A phenylalanine juts from a helix of the target, a TetR family transcription regulator from Bacillaceae, and a nanobody settles against its ring.

Target sequence: MPKQTFFNLNDDKKNKLVEAAREEFSRVSLYEASIANILKRAEIPRGSFYQYFRDKEDAFFYLLNEHAEERHKNFIENLKAFNGDLFQAMTEVYKTVFQFSRENGNSNFIRNVLMNMNYKIEHAFTKNLTKQNIEHRFHDIYQLVDMEALHVSNEKEFYHLMQILIAVTFHNLVHCVSNEFSETESLDKYISELSLLKKGLVK

Starting nanobody: EVQLVESGGGLVQPGRSLTLSCAASGFIFRKFTMGWYRQAPGKQRELVAAISNKGGYIADSVKGRFTISRDNAKNSIYLQMNSLRPEDTALYYCAAYDSDTFYEYWGQGTQVTVSS

Structure prediction before any mutation:
């Protein structure tokens, strides 16, 4: 979690620091990222980084969580637009994340995250989220999904369904971006897998 | 073949109204969710409104000013845009979504420009 001093920054200084961090994490993996390069790009004094972040992981997961919040917002909008159709809403999120991974050519934060993703980074990201934040996102989704259309009996079963969908979605994004699939190839593969799940999970 | 043809865009002054139309062909219109999206220069495409046989949705950014309707006999959807603002300037796209196959279809777009 970023320190309170980060949240107290005025918008100009905060945006400059966030942009500098994003550029560094777009250039190289989290492991290879340099605090010195972030400071140089942000044009701030040495030692100032640690006033705002505990370490470079803290800054990295702040940026990743910002994208996760935007994707959650978009997912909620899609659930509303598609009258609680979980599978259609997931497909729209997949398209959106895949499209973001292809923006700005080689200098792209989301693409770099997906190309360097492993279970250690995923575990560390989960460790940086608050339990209340995760529960809030799940509850928002549960309230909007058309449960009557699903072969799910209760909230616990729905939680496991969501975990399956998240795992399939994440795997496809990592795999297809890392192996340079076209959008058409990636979407066809993802839709084929979701269609199989849909046969078992939708009444 | 699925075809979506948008119309009704143009240049208008702030505070005025426009109605966009989207005529659809090549599919069973009643079974699809239809939507309006917009994309301003340098911005991401955003959902504005959607409508299915189960109901309609209007995005928070335009709620109270825009409404969506459909006419199954004419295979058309409409976006009524009232109290237009310069921020509503964008290319507006019609889209159709097939929930059975997950395929989406897009029109070519119609330009809406709100300026003095």
């Amino acid at each position: 979690m970023p320190k309170q001093t980060f949240f107290n920054l005025n918008d100009d200084k905060k945006n400059k620091l966030v942009e500098a961090a994003r550029e560094e994490f777009s250039r190289v993996s989290l492991y290879e990222a340099s605090i010195a390069n972030i400071l140089k790009r942000a044009e701030i004094p040495r030692g100032s980084f640690y006033q705002y972040f505990r370490d470079k992981e803290d800054a990295f997961f702040y940026l990743l969580n910002e994208h996760a919040e935007e994707r959650h917002k978009n997912f909620i909008e899609n659930l509303k637009a598609f009258n609680g159709d979980l599978f259609q809403a997931m497909t729209e999120v997949y398209k959106t994340v895949f499209q973001f991974s292809r923006e700005n050519g080689n200098s792209n934060f989301i693409r770099n995250v997906l190309m360097n993703m492993n279970y250690k980074i995923e575990h560390a990201f989960t460790k940086n989220l608050t339990k209340q934040n995760i529960e809030h996102r799940f509850h928002d989704i549960y309230q909007l999904v058309d449960m009557e259309a699903l072969h799910v009996s209760n909230e616990k079963e729905f939680y496991h369904l969501m975990q399956i969908l998240i795992a399939v979605t994440f795997h496809n994004l990592v795999h297809c971006v890392s192996n340079e699939f076209s959008e058409t190839e990636s979407l066809d593969k993802y839709i084929s897998e979701l269609s199989l799940l849909k046969k078992g999970l939708v009444k | 073949e699925v075809q979506l043809v948008e119309s009704g865009g143009g240049l208008v002054q702030p505070g005025r109204s426009l109605t966009l139309s989207c005529a659809a062909s090549g599919f069973i219109f009643r079974k699809f969710t239809m939507g309006w999206y917009r994309q301003a220069p340098g911005k991401q495409r955003e959902l504005v409104a959607a409508i299915s046989n189960k109901g309609g949705y209007i995005a928070d950014s335009v709620k109270g000013r825009f409404t969506i309707s459909r006419d199954n006999a004419k295979n058309s959807i409409y976006l009524q845009m009232n109290s237009l603002r310069p921020e509503d300037t964008a290319l507006y796209y019609c889209a159709a979504y097939d929930s059975d196959t997950f395929y989406e279809y897009w029109g070519q777009g119609t330009q809406v420009t709100v300026s003095s």

Residues are numbered sequentially along each chain, not by an antibody scheme. The phenylalanine is target F82, met by binder T33 from CDR1 and Y97 from CDR3, two of the nanobody's three binding loops. CDR2 lies along target K80, A81 and N83, while CDR3 extends toward target K95, I191 and K198.

All structures and outcomes here are computational predictions, and none is measured. Each variant adds one mutation to the working design, meaning the best design so far.

## Variant 1: Y57R

Q: Is this binder improved by Y57R in CDR2?

A: It appears not; predicted binding worsens sharply. The tyrosine rests against target K80 and A81, and with arginine the binder cannot be placed with confidence. Trading a flat ring for a flexible, positive chain probably costs packing and invites repulsion from the target lysine. Y57 stays.

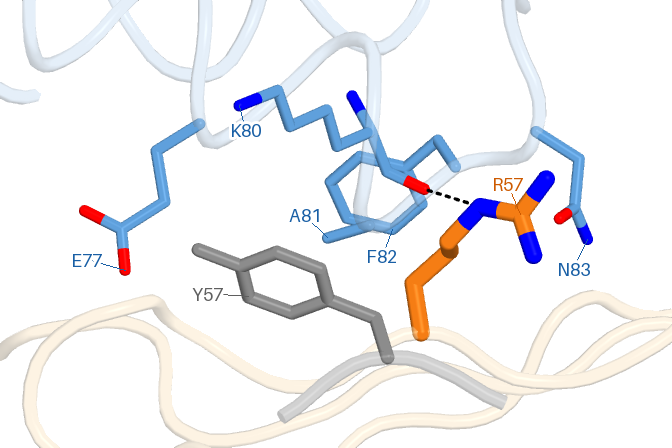
Y57R beside target E77, K80 and A81, with the old side chain in gray, the new one in orange and target residues in blue. The close-ups each come from a single predicted structure, whose polar contacts are dashed; a bond that most other predictions lack is treated as absent in the text.

## Variant 2: F102Q

Q: What effect does F102Q in CDR3 have on affinity for the target?

A: Predicted affinity increases. Phenylalanine lies against target F87, Q88, I191, L194 and K198. Glutamine still leans on F87, I191 and K198, and adds hydrogen bonds to Q88, K198 and the backbone of F87. This partly oily patch seems to reward an amide that can reach its polar groups, even though binder E104 stops packing against target K95. F102Q joins the working design.

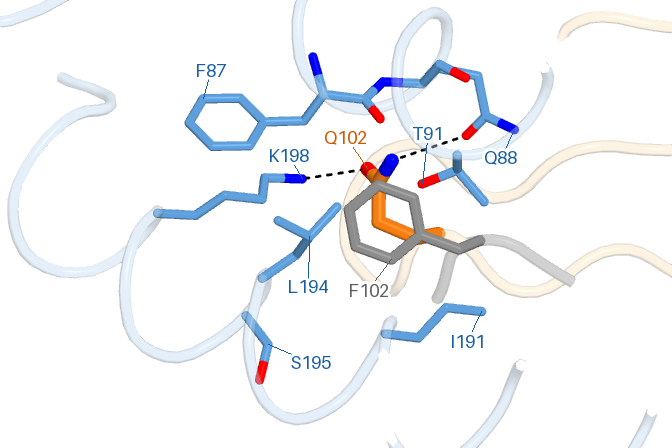
F102Q among target residues including F87, Q88, I191 and K198.

## Variant 3: K54Q

Q: Does K54Q in CDR2 make the binder stickier?

A: No, it is predicted to be far less sticky. The lysine lies against target N83, and the glutamine variant finds no reliable fit. In the starting design, this lysine also forms a salt bridge with target D146, so the missing positive charge is a plausible cause. K54 stays.

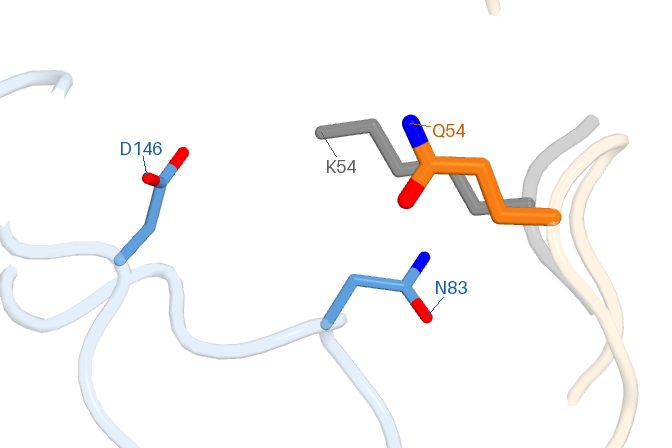
K54Q with target N83 and D146.

## Variant 4: D100Y

Q: Relative to the working design, would D100Y in CDR3 be expected to raise or lower binding?

A: Lower it, most likely, and by a lot. The aspartate only grazes target K198, yet tyrosine leaves the binder's placement uncertain. So faint a contact does not explain the loss, though attraction to the lysine or an influence on loop shape might. D100 stays.

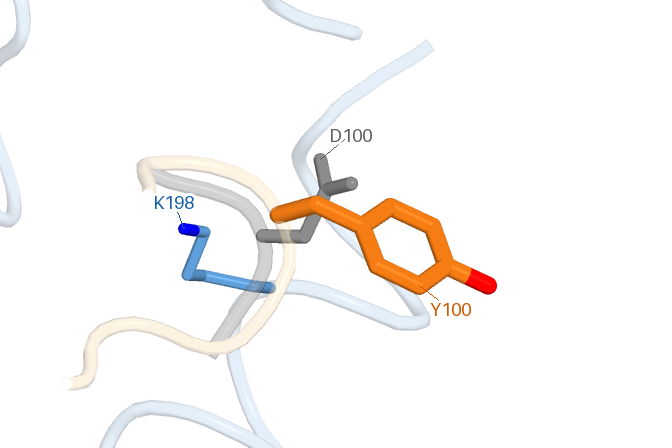
D100Y near target K198.

## Variant 5: Y103D

Q: Is binding lower or higher after Y103D in CDR3?

A: Lower, according to the prediction. Tyrosine leans on target I191, whereas aspartate makes no lasting contact. Binder Q102 also loses its hydrogen bond to the backbone of target F87. A short, charged side chain is probably a poor partner for isoleucine and may leave its neighbor less well positioned. Y103 stays.

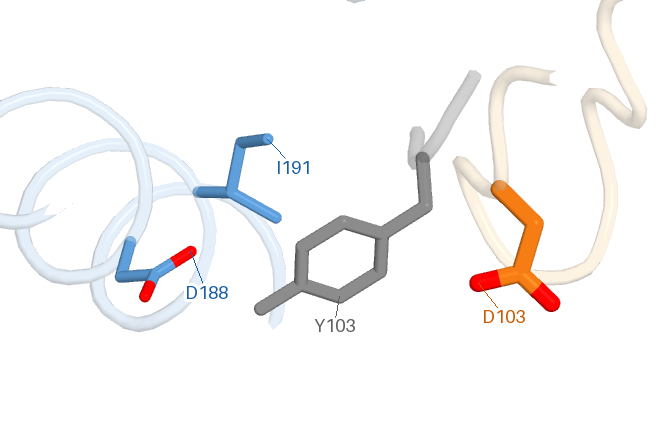
Y103D with target D188 and I191.

## Variant 6: K31D

Q: Is the K31D variant, altered in CDR1, predicted to bind more strongly?

A: No, it appears comparable. Neither side chain keeps steady contact with the target, which may be why reversing the charge matters so little. Binder Y57 loses its packing against target E77 without evident cost. The working design keeps K31.

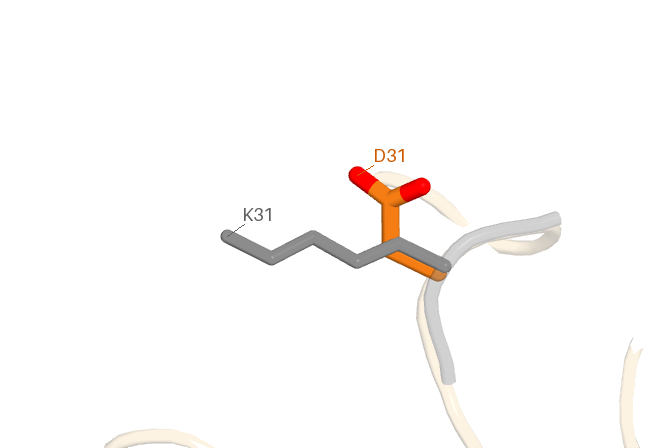
K31D, with no target residue close enough to draw.

## Variant 7: D100W

Q: Is this binder improved by D100W in CDR3?

A: It appears not; computed binding worsens greatly. Aspartate just brushes target K198, and tryptophan, like tyrosine, yields no trustworthy arrangement of the complex. Both mutations add bulk and remove negative charge, so either change could be responsible. D100 stays.

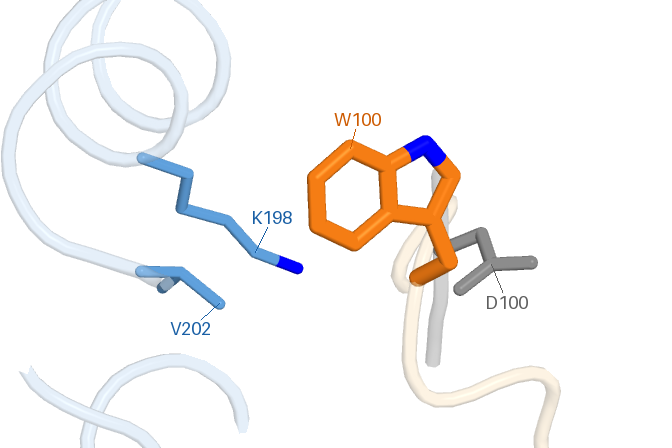
D100W near target K198 and V202.

## Variant 8: Y97E

Q: How does Y97E in CDR3 affect affinity?

A: Predicted affinity decreases steeply. The tyrosine ring meets target F82, while the glutamate variant has no dependable docked position. A carboxylate is probably unwelcome against that nonpolar ring, especially with negative target E92 nearby. The mutation is dropped.

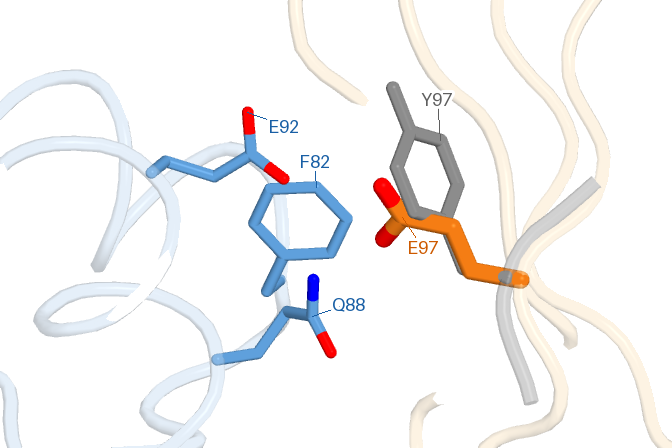
Y97E laid onto the earlier design's pose, with target F82, Q88 and E92.

## Variant 9: A50F

Q: Does A50F in CDR2 make the binder stickier?

A: No, the prediction is that it becomes much less sticky. Alanine lightly touches target A81, and with phenylalanine no convincing complex emerges. A light contact need not mean spare room, and the ring probably crowds the target helix. A50 stays.

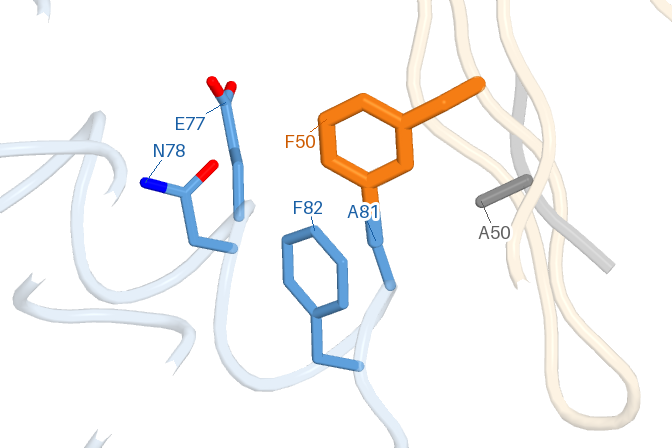
A50F facing target E77, N78, A81 and F82.

## Variant 10: E104S

Q: Would E104S in CDR3 be expected to raise or lower binding relative to the working design?

A: Raise it, most likely, and substantially. Glutamate forms a salt bridge with target K95 but also sits close to the negative charge of target E92. Neutral serine holds K95 through a hydrogen bond instead. Elsewhere, binder L47 settles against target E77, and binder Q102 against target T91. Relief from repulsion, together with this added packing, plausibly outweighs the lost salt bridge. E104S joins F102Q in the working design.

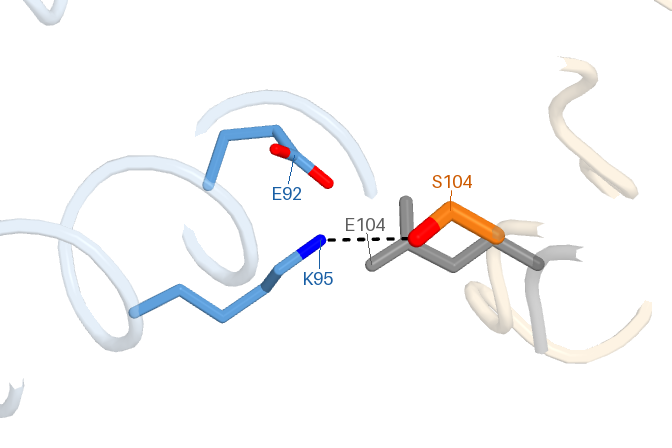
E104S with target E92 and K95.

## Variant 11: Y97I

Q: Is binding lower or higher after Y97I in CDR3?

A: Neither; predicted binding is essentially the same. Tyrosine now touches target F82, Q88 and E92, and isoleucine keeps F82 and Q88. Binder L47 loses its packing with target E77, binder Y57 its hydrogen bond to the same residue, and binder A50 its packing with target A81. Nonpolar cover for F82 may be enough here, although the contacts do not show why those losses cost so little. The working design is unchanged.

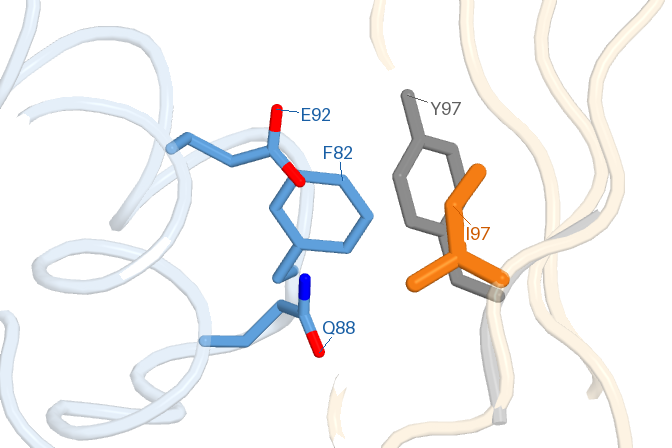
Y97I beside target F82, Q88 and E92.

## Variant 12: Y97H

Q: Is the Y97H variant predicted to bind more strongly?

A: Yes, its modelled binding is stronger. Histidine keeps tyrosine's contact with target F82 and gives up those with Q88 and E92. No new contact accounts for the gain, but a smaller ring may fit against F82 with less crowding. Y97H joins the working design.

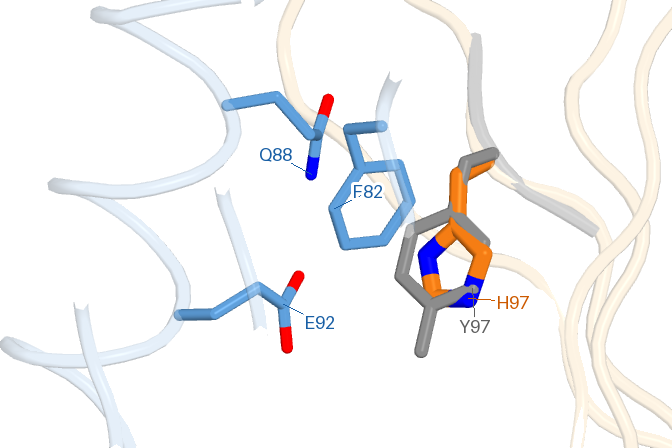
Y97H beside target F82, Q88 and E92.

## Variant 13: Y103P

Q: Is this binder improved by Y103P in CDR3?

A: It appears not; predicted binding is far worse. In the working design, the tyrosine hydrogen bonds to target D188 as well as resting on I191. Proline holds no stable contact, and the binder docks differently. Beyond removing the ring and hydroxyl, proline restricts the backbone and may reshape the loop. Y103 stays.

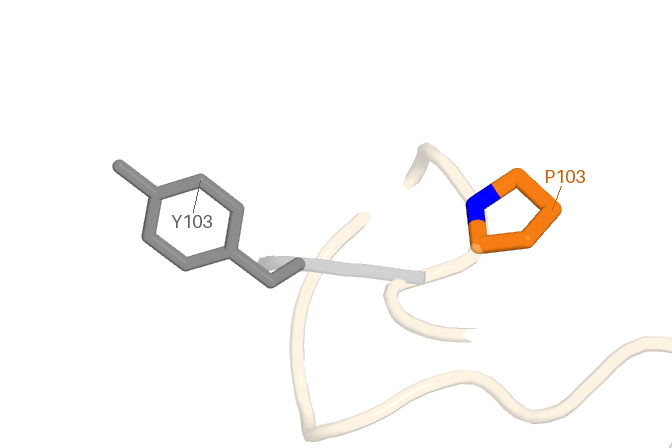
Y103P with the old binder laid onto the new pose and no target residue close enough to draw.

## Variant 14: K54Y

Q: What does K54Y in CDR2 do to affinity?

A: Computed affinity decreases greatly. Here the lysine lies along target N83 and forms a salt bridge with target D146, while tyrosine only skims N83. Binder Y57 also loses its hydrogen bond and packing with target E77. Since glutamine fares badly too, the position seems to need its positive charge. K54 stays.

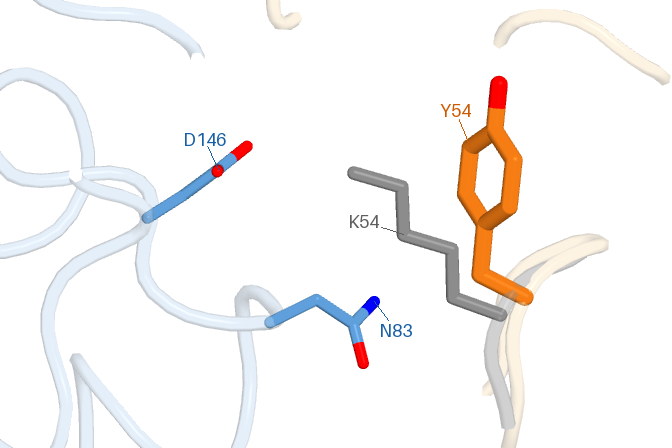
K54Y with target N83 and D146.

## Variant 15: Y57E

Q: Compared with the working design, would Y57E in CDR2 be expected to raise or lower binding?

A: Lower it, most likely. Glutamate keeps tyrosine's contacts with target K80 and A81 but loses both the hydrogen bond and the packing with target E77. A negative charge might suit K80, yet it probably repels E77. With arginine also faring poorly, this mixed-charge surface seems to prefer a neutral ring. Y57 stays.

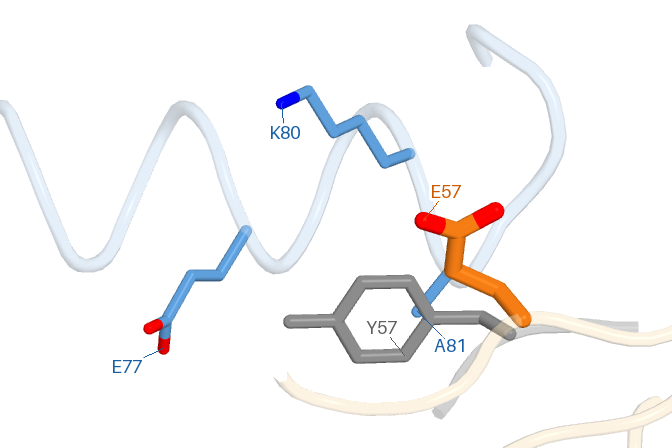
Y57E beside target E77, K80 and A81.

## What the target favors

The best design overall is Y97H/F102Q/E104S. It is predicted to bind far better than the start, and its interface is modelled with confidence.

Final nanobody: EVQLVESGGGLVQPGRSLTLSCAASGFIFRKFTMGWYRQAPGKQRELVAAISNKGGYIADSVKGRFTISRDNAKNSIYLQMNSLRPEDTALYYCAAHDSDTQYSYWGQGTQVTVSS

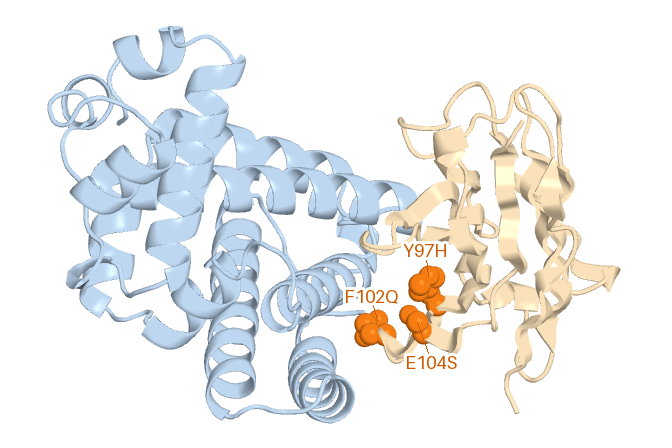
The whole final complex, with the target in pale blue, the binder in pale orange and the Y97H/F102Q/E104S side chains as orange spheres.

Around target F82, the predictions favor a compact ring at binder position 97, with binder T33 also meeting the phenylalanine. Histidine does best, tyrosine and isoleucine are tolerated, and glutamate is not. In CDR2 they favor a small residue at 50 against target A81, lysine at 54 to reach target D146, and tyrosine at 57 to span target E77, K80 and A81.

Along the rest of CDR3, the predictions favor glutamine at 102, which in the final complex packs between target F87 and I191 and hydrogen bonds to target K198. They also favor tyrosine at 103 against target D188 and I191, and a small, neutral hydrogen bonder at 104 for target K95. Binder S99 and D100 engage target K198 through backbone hydrogen bonds.

The changes to avoid, by these predictions, are large rings at binder 50 or 100, either charge at 57, loss of the positive charge at 54, proline at 103, and acidic side chains at 97, 103 or 104.